# Editing a minibinder against a DNA-binding protein

The target is a DNA-binding protein, or possibly one domain of it.

Target sequence: MTKAELIAVIAERAELNKAQAKLALDVVLDSVTESLRNGDEVRLVGFGSFIPVSRPAGTARNPRTGETVKRPASRSARFKMGEGLKKALN

Starting binder: MSDEELVDELIEKVKEENPELYDFFNRVMRRDLLKMVRKVRKEEGEKSAKFLLGKVEDVLEILLDIFGEKAANS

Backbone model:
């Protein structure tokens, strides 16, 4: 499902126009992104949690050349399912 | 009402009516809710800003249902 398709579903179900649906969707997405950038967990009770993960800068070997290269620090997130989502899946 | 007061009013309503979402609205979304309210008030007026602000909880619940449905049906 693309973002445009998601906006259309939200617009229909919330009785908004697409511009309004996009603004509301972006509030949710941007706020989750910023929380994770700051290292803060995002808890959605009944659904799950987004847990920020940081990997510090370091070194690694290039598997093709064997050369040692520096890796920059990186950020990611893990999703931990809550009981409500587990129940919906099963 | 100020933009901040509109957002605070929504968050207090969420706390009373749907306390499971209170932390998300108050801690996670507050800043971006304020940005949205400011943009919509400037472009369309306070009535439009308050209307859209009142729909954000519905939008969130729709998103969570969509992701739950997609996960269950995949």
């Amino acid at each position: 499902m693309t973002k445009a398709e998601l906006i259309a579903v939200i617009a229909e179900r919330a009785e908004l126009n697409k511009a309004q649906a996009k603004l509301a969707l972006d509030v949710v997405l941007d706020s989750v992104t910023e929380s994770l950038r700051n290292g803060d967990e995002v808890r959605l009770v009944g659904f799950g949690s987004f847990i920020p993960v940081s990997r510090p800068a370091g070194t690694a070997r290039n598997p093709r050349t064997g050369e040692t290269v520096k890796r920059p620090a990186s950020r990611s997130a893990r999703f931990k399912m809550g009981e409500g989502l587990k129940k919906a899946l099963n | 009402m100020s933009d901040e007061e509109l957002v605070d009013e929504l968050i207090e309503k969420v706390k009373e009516e749907n306390p499971e979402l209170y932390d998300f609205f108050n801690r996670v979304m507050r800043r971006d809710l304020l940005k949205m309210v400011r943009k919509v008030r400037k472009e369309e007026g306070e009535k439009s800003a308050k209307f859209l602000l009142g729909k954000v909880e519905d939008v969130l619940e729709i998103l969570l249902d969509i992701f739950g449905e997609k996960a269950a049906n995949s």

All structures here are computed, and each change in binding reflects a prediction model's assessment of the interface rather than a measurement.

## Design 1: Lys55Trp/Leu63Ile

Binder Lys55 rests on target Leu16 and hydrogen-bonds to the backbone of target Ala14, while binder Leu63 contacts target Leu6, Ile10, Leu25 and Val28. The pair is predicted to be severely damaging, and no reliable complex emerges. A lost hydrogen bond or altered hydrophobic packing could be responsible. The starting binder remains the parent.

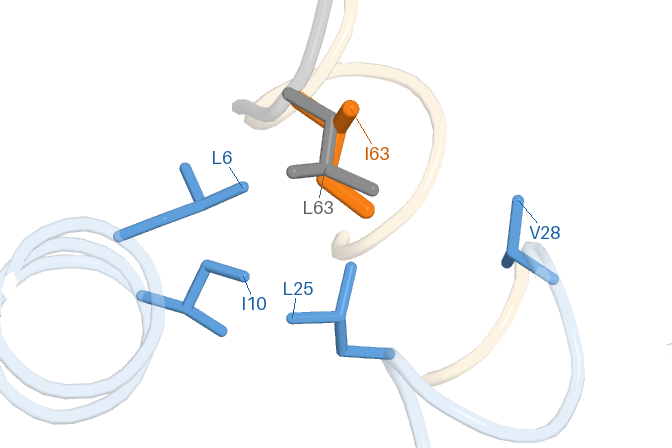
Leu63Ile beside target Leu6, Ile10, Leu25 and Val28, with the old side chain gray, the new one orange and target residues blue. Here and below, any dashes link polar atoms that lie close in one sampled model; the text goes by what most predictions agree on, which may be fewer bonds.

## Design 2: Asp32Leu/Leu60Glu/Ala72Thr

Asp32 lies against target Val27, Ser31 and the like-charged Asp30. Leu60 grazes target Val28 and Leu44, and Ala72 touches target Leu89. These edits are predicted to be strongly deleterious, leaving the binding mode uncertain. Placing glutamate beside hydrophobic residues is a plausible cost.

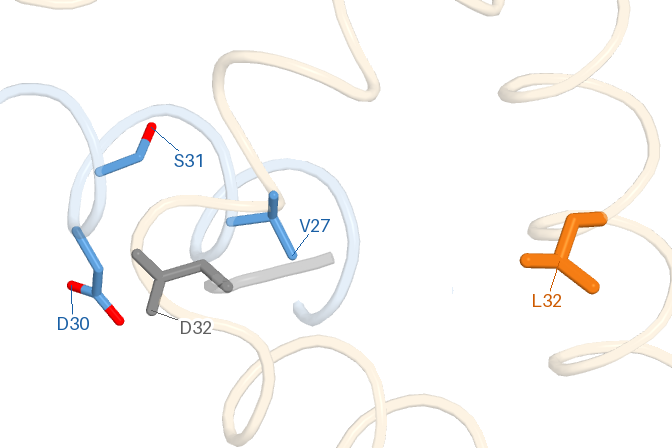
Asp32Leu overlaid on the parent's pose, near target Val27, Asp30 and Ser31.

## Design 3: Asp32Arg/Leu34Ile/Val56Met

Asp32 sits close to target Asp30, while Leu34 and Val56 have no stable target contacts. The combination is predicted to be beneficial and becomes the parent. Arg32 forms a salt bridge with target Glu34, Met56 reaches target Ala24 and Val27, and Ile34 makes no lasting contact. Relieved charge repulsion and added hydrophobic packing may both contribute.

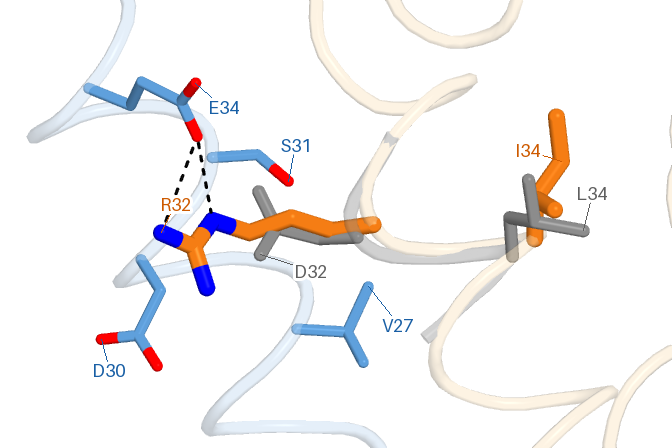
Asp32Arg and Leu34Ile with target Val27, Asp30, Ser31 and Glu34.

## Design 4: Val28Ala/Met56Lys

Binder Val28 contacts target Ser31 and Val42, and Met56 covers target Ala24 and Val27. Changing both is predicted to be highly damaging, with no dependable pose. Alanine probably leaves a gap, while lysine brings charge to a nonpolar patch.

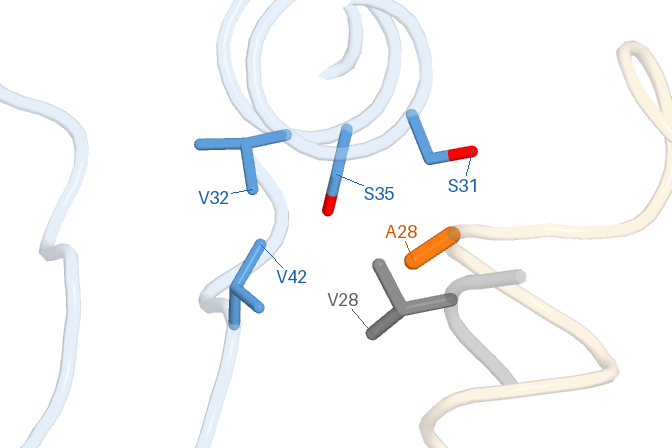
Val28Ala near target Ser31, Val32, Ser35 and Val42.

## Design 5: Leu60Met/Ile66Thr

Leu60 leans on target Leu44, and Ile66 on target Met1, Leu6 and Val9. This design is predicted to be advantageous, and both edits carry forward. Met60 now meets target Val28, while Thr66 keeps only target Met1. Flexible methionine may fit better, though the contacts do not clearly explain the gain.

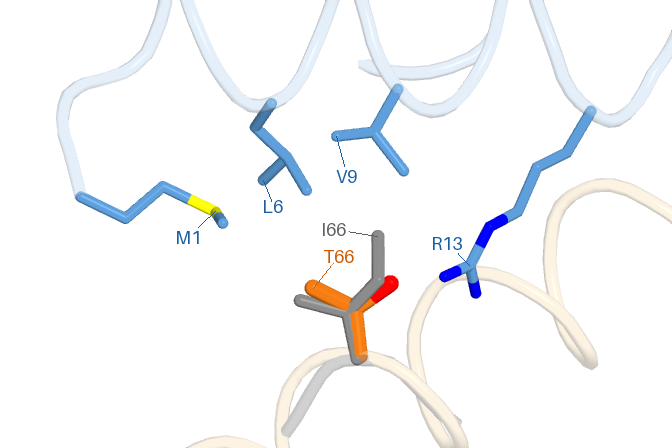
Ile66Thr with target Met1, Leu6, Val9 and Arg13.

## Design 6: Asp58Lys/Ala71Tyr

Asp58 has no regular partner, and Ala71, in the binder's tail, brushes target Leu85 and Leu89. The result is predicted to be neutral, so the parent stays. Lys58 reaches target Ala14 and Tyr71 rests on target Leu89, but these peripheral contacts apparently add little.

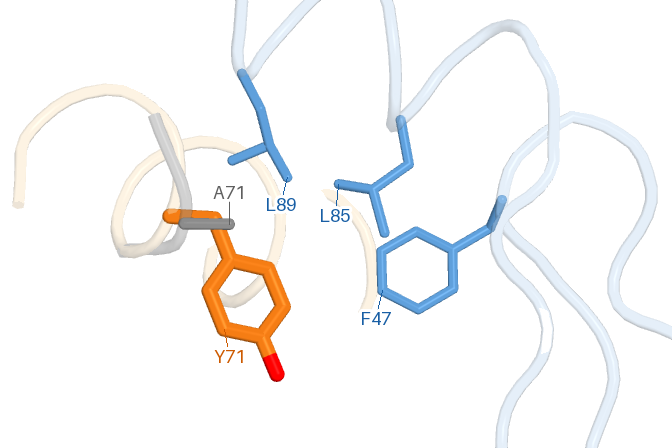
Ala71Tyr near target Phe47, Leu85 and Leu89.

## Design 7: Phe24Met/Leu63Phe

Phe24 spans target Val28, Val32, Val42 and Leu44, while Leu63 sits among target Leu6, Ile10, Leu25 and Val28. The exchange is predicted to be deleterious. Met24 retains only target Val42 and Leu44, and Phe63 trades target Ile10 for Leu29. Both remain hydrophobic, so poorer shape matching is the likely cause.

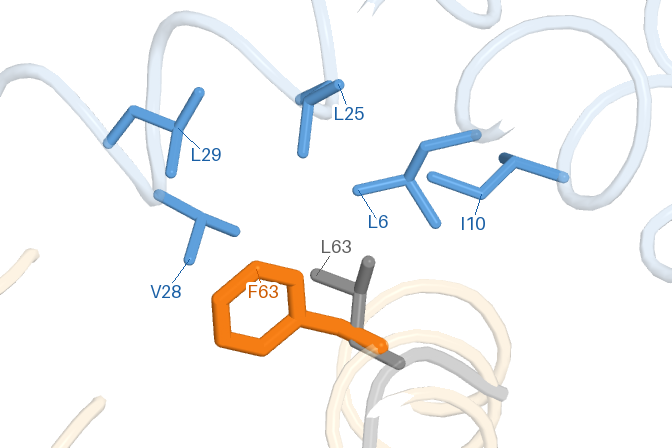
Leu63Phe among target Leu6, Ile10, Leu25, Val28 and Leu29.

## Design 8: Asp58Lys/Glu61Val/Ala72Leu

Neither Asp58 nor Glu61 consistently engages the target, and Ala72 skims target Ala88 and Leu89. The edits are predicted to be tolerated but are not kept. Lys58 touches target Ala14 and hydrogen-bonds to the backbone of target Arg13, while binder Lys55 gains a salt bridge with target Glu15. Val61 and Leu72 find no steady partner. The new polar contacts may be too exposed to matter.

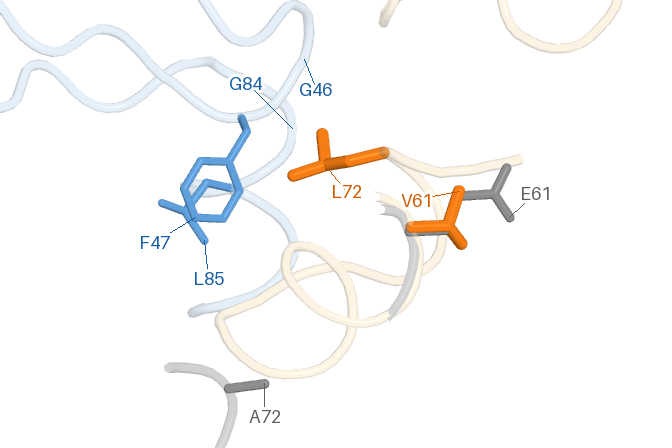
Ala72Leu and Glu61Val, with the parent overlaid on the new pose, near target Gly46, Phe47, Gly84 and Leu85.

## Design 9: Arg41Lys/Ala71Tyr/Ser74Gln

Arg41 and Ser74 lack persistent target contacts, and Ala71 lightly touches target Leu85 and Leu89. This set is predicted to be neutral and is left behind. Only Tyr71 finds a partner, again target Leu89, suggesting that these positions contribute little.

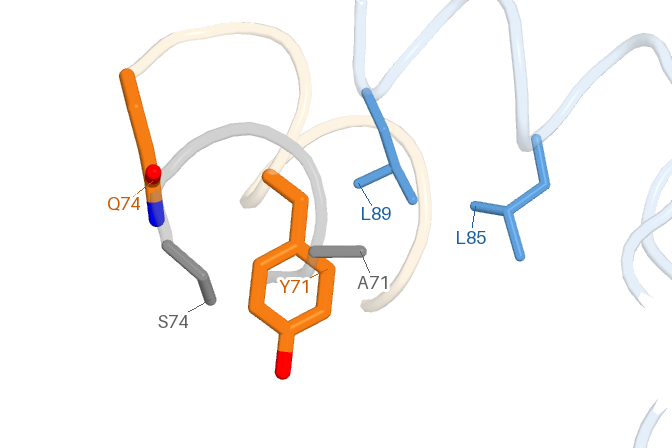
Ala71Tyr and Ser74Gln with target Leu85 and Leu89.

## Design 10: Arg31Leu/Leu33Ser/Val40Lys

Arg31 pairs with target Glu34, Leu33 contacts target Val27, and Val40 grazes target Leu23. Together the edits are predicted to be severely deleterious, and the binder has no trustworthy placement. Losing a salt bridge while making two hydrophobic positions polar probably undermines this helix's fit.

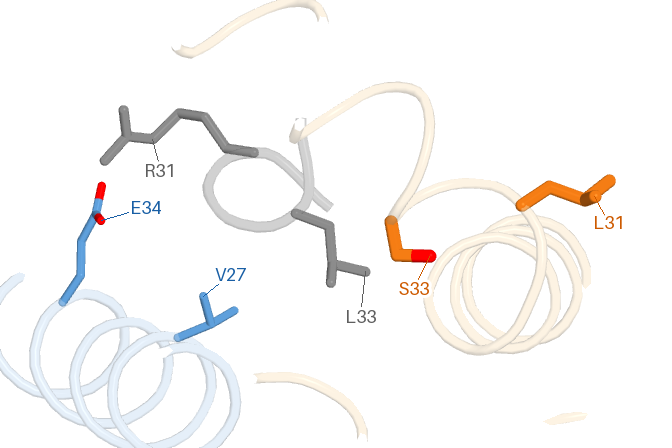
Arg31Leu and Leu33Ser overlaid on the parent's pose, beside target Val27 and Glu34.

## Design 11: Leu63Val/Thr66Ser/Phe67Thr

Leu63 occupies its hydrophobic pocket on the target, Thr66 touches target Met1, and Phe67 contacts target Leu6 and Phe47. Shrinking all three is predicted to be tolerated, and the parent is unchanged. Val63 keeps only target Ile10, Ser66 keeps target Met1, and Thr67 just brushes target Phe47. New packing of binder Lys55 on target Ala14 and binder Met60 on target Leu44 may compensate.

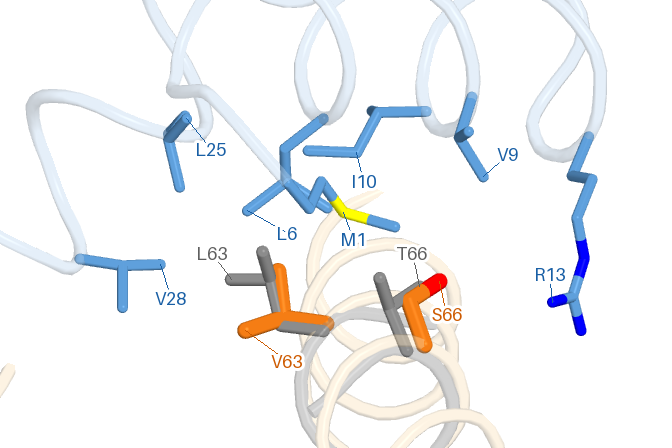
Leu63Val and Thr66Ser near target Met1, Leu6, Ile10, Leu25 and Val28.

## Design 12: Glu20Phe/Leu63Tyr/Thr66Leu

Glu20 lies on target Val45, Leu63 in the pocket around target Ile10, and Thr66 against target Met1. The trio is predicted to be very damaging, yielding no credible complex. Tyrosine may crowd the pocket and bury a hydroxyl, although its effect is not isolated.

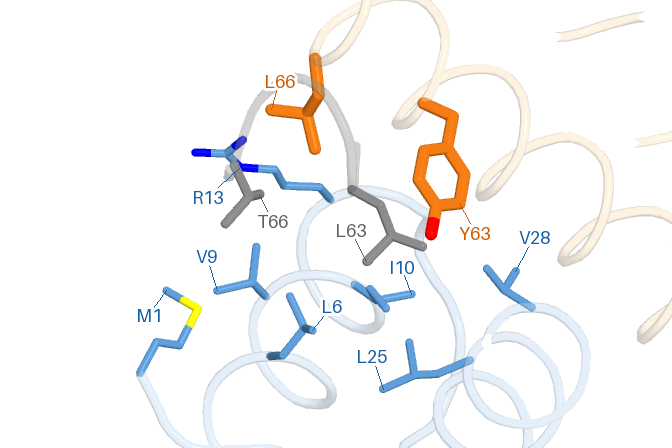
Leu63Tyr and Thr66Leu overlaid on the parent's pose, near target Met1, Leu6, Ile10, Leu25 and Val28.

## Design 13: Leu52Phe/Met60Phe/Leu64Ile

Leu52 contacts target Leu16, Gln20 and Leu23, Met60 target Val28, and Leu64 target Phe47. The change is predicted to be strongly deleterious. Phe52 adds target Ala24, and Phe60 and Ile64 reach target Leu44, but binder residues 24 and 60 both lose target Val28. The rigid rings may disturb the central packing.

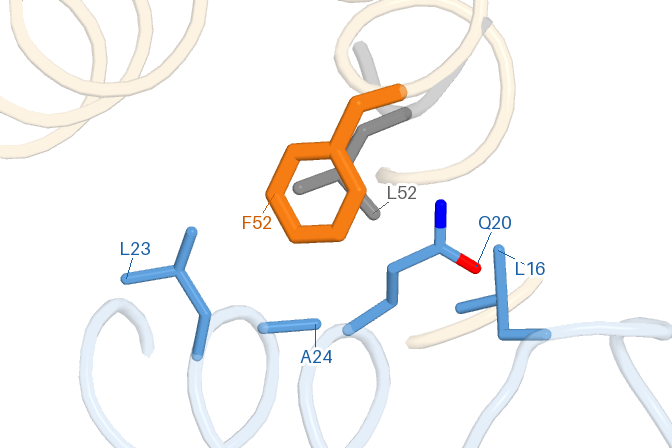
Leu52Phe against target Leu16, Gln20, Leu23 and Ala24.

## Design 14: Arg32Ala/Met56Phe/Glu69Gln

Arg32 bridges to target Glu34, Met56 rests on target Ala24, and Glu69 has no fixed partner. The overall effect is predicted to be neutral, so nothing carries forward. Both binder salt bridges to target Glu34 disappear, while Phe56 covers target Ala24 and Val27. Either the ring compensates or the bridges are dispensable here.

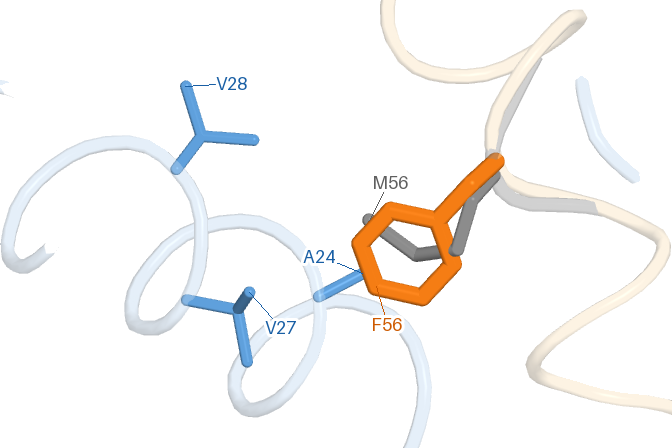
Met56Phe beside target Ala24, Val27 and Val28.

## Design 15: Glu20Lys/Arg31Glu/Met56Arg

Glu20 touches target Val45, Arg31 pairs with target Glu34, and Met56 contacts target Ala24. These edits are predicted to be severely damaging, and the pose becomes unreliable. Glu31 would face a like charge, Lys20 could repel target Arg43, and Arg56 would put charge on a nonpolar surface.

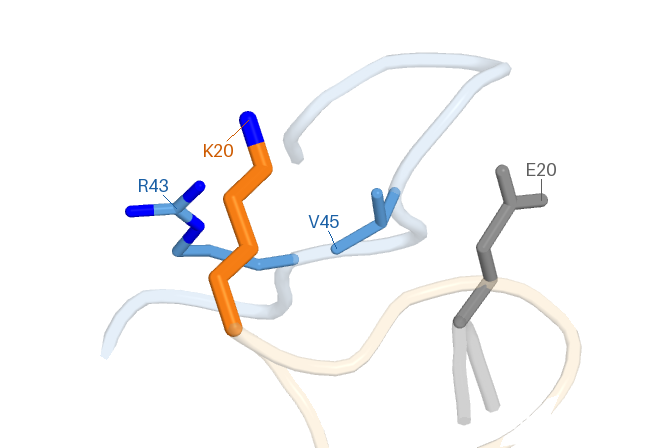
Glu20Lys overlaid on the parent's pose, near target Arg43 and Val45.

## Design 16: Arg32His/Leu33Val/Met36Pro

Arg32 contacts target Asp30, Ser31 and Glu34, Leu33 meets target Val27, and Met36 covers target Leu23 and Val27. Replacing them is predicted to be highly deleterious, with no convincing complex. Proline likely disrupts the binder helix, and the shorter side chains may add to the loss.

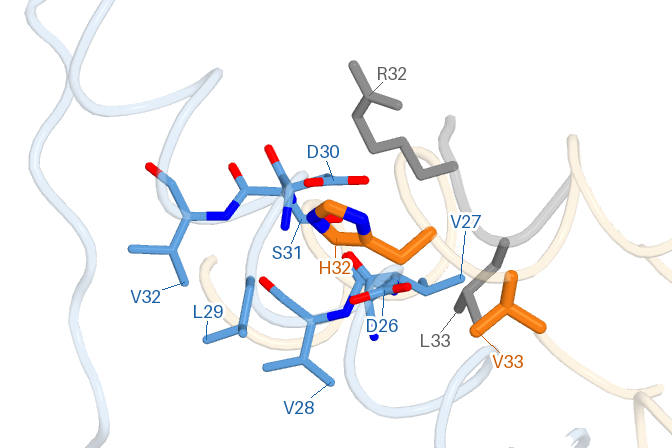
Arg32His and Leu33Val overlaid on the parent's pose, along target Asp26 to Val32.

## Design 17: Glu20Gln/Glu69Gly/Lys70Pro

Glu20 rests on target Val45. In the tail, Glu69 has no lasting contact and Lys70 grazes target Met1. The set is predicted to be beneficial and becomes the parent. Gln20 keeps target Val45, while Gly69 and Pro70 have no steady partners. The contacts do not explain the gain, though removing charge near valine or reshaping the tail might.

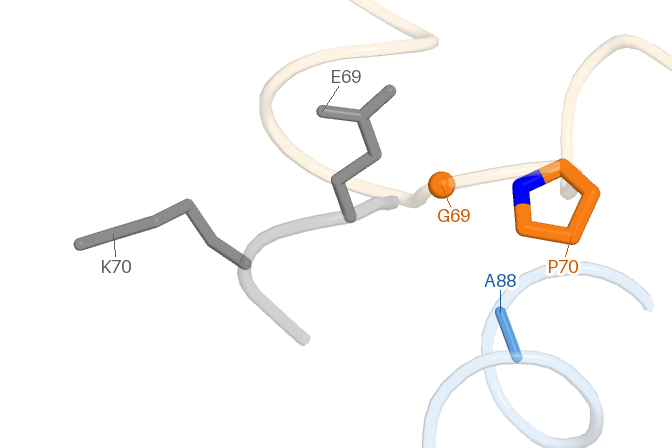
Lys70Pro and Glu69Gly, with the previous parent overlaid on the new pose, near target Ala88.

## Design 18: Val28Ser/Phe51Asn/Leu64Trp

Binder Val28 contacts target Ser31 and Val42, Phe51 target Leu16, and Leu64 target Phe47. This combination is predicted to be strongly damaging. Ser28 makes a backbone hydrogen bond to target Ser31 but loses target Val42, Asn51 scarcely reaches target Leu16, and Trp64 adds target Leu44. Binder Arg27 also loses its hydrogen bond to target Glu41. Lost hydrophobic packing probably outweighs the additions.

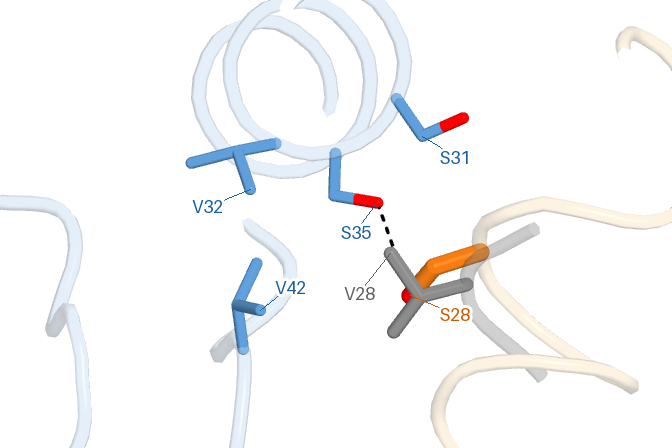
Val28Ser near target Ser31, Val32, Ser35 and Val42.

## Design 19: Leu52Met/Ala71Tyr

Leu52 sits against target Leu16, Gln20 and Leu23, while Ala71 now has no stable contact. The pair is predicted to be tolerated and is not adopted. Met52 keeps target Gln20 and Leu23, and Tyr71 only skims target Val45. A flexible hydrophobic side chain appears sufficient at position 52.

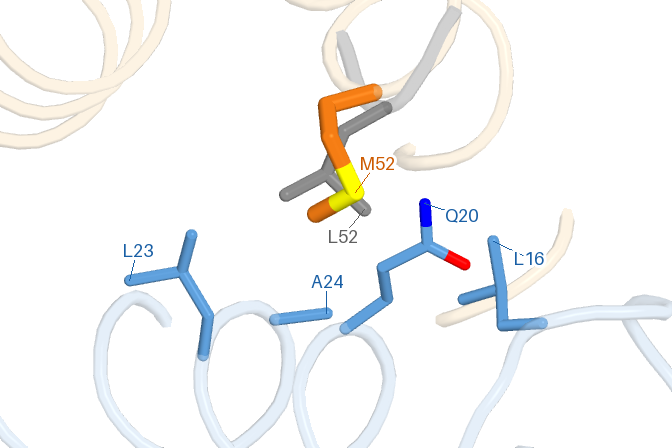
Leu52Met with target Leu16, Gln20, Leu23 and Ala24.

## What the predictions favor

The best binder is design 17, predicted to be strongly advantageous over the start, with a confidently modelled interface. It carries Glu20Gln/Asp32Arg/Leu34Ile/Val56Met/Leu60Met/Ile66Thr/Glu69Gly/Lys70Pro.

Final binder: MSDEELVDELIEKVKEENPQLYDFFNRVMRRRLIKMVRKVRKEEGEKSAKFLLGKMEDVMEILLDTFGGPAANS

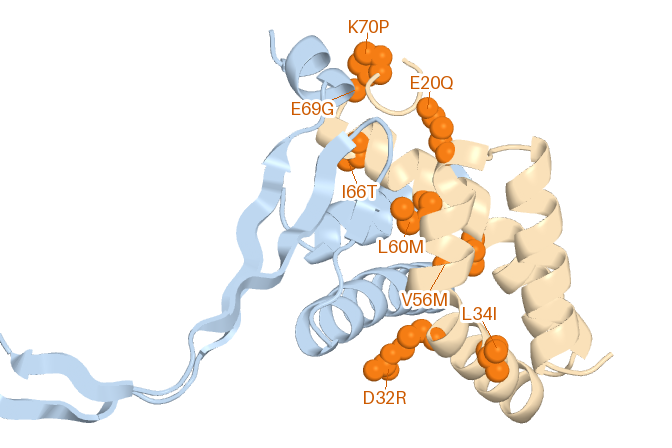
The final complex, with the target pale blue, the binder pale orange and side chains that differ from the start as orange spheres.

Because edits come in groups, single-position preferences remain inferences. The predictions favor two binder helices presenting well-fitted hydrophobic side chains. On one, Phe24 and Val28 cover the patch around target Val42, while Leu33 and Met36 cover target Val27. On the other, Phe51 and Leu52 meet target Leu16, Met56 and Met60 meet target Ala24 and Val28, and Val59, Ile62 and Leu63 surround target Ile10. Binder Leu64 and Phe67 reach target Phe47.

Around this core, the models favor arginine at binder positions 31 and 32, facing target Glu34, although a design with alanine at 32 is tolerated. Binder Arg27 and Lys55 supply hydrogen bonds to the target backbone. Position 66 can be small and polar, and larger side chains at 71 and 72 bring no predicted gain.

The predictions argue against charge at binder positions 56 and 60, acidic residues facing target Asp30 and Glu34, smaller side chains at 28 and 33, aromatic rings at 60 and 63, and proline within a contacting helix.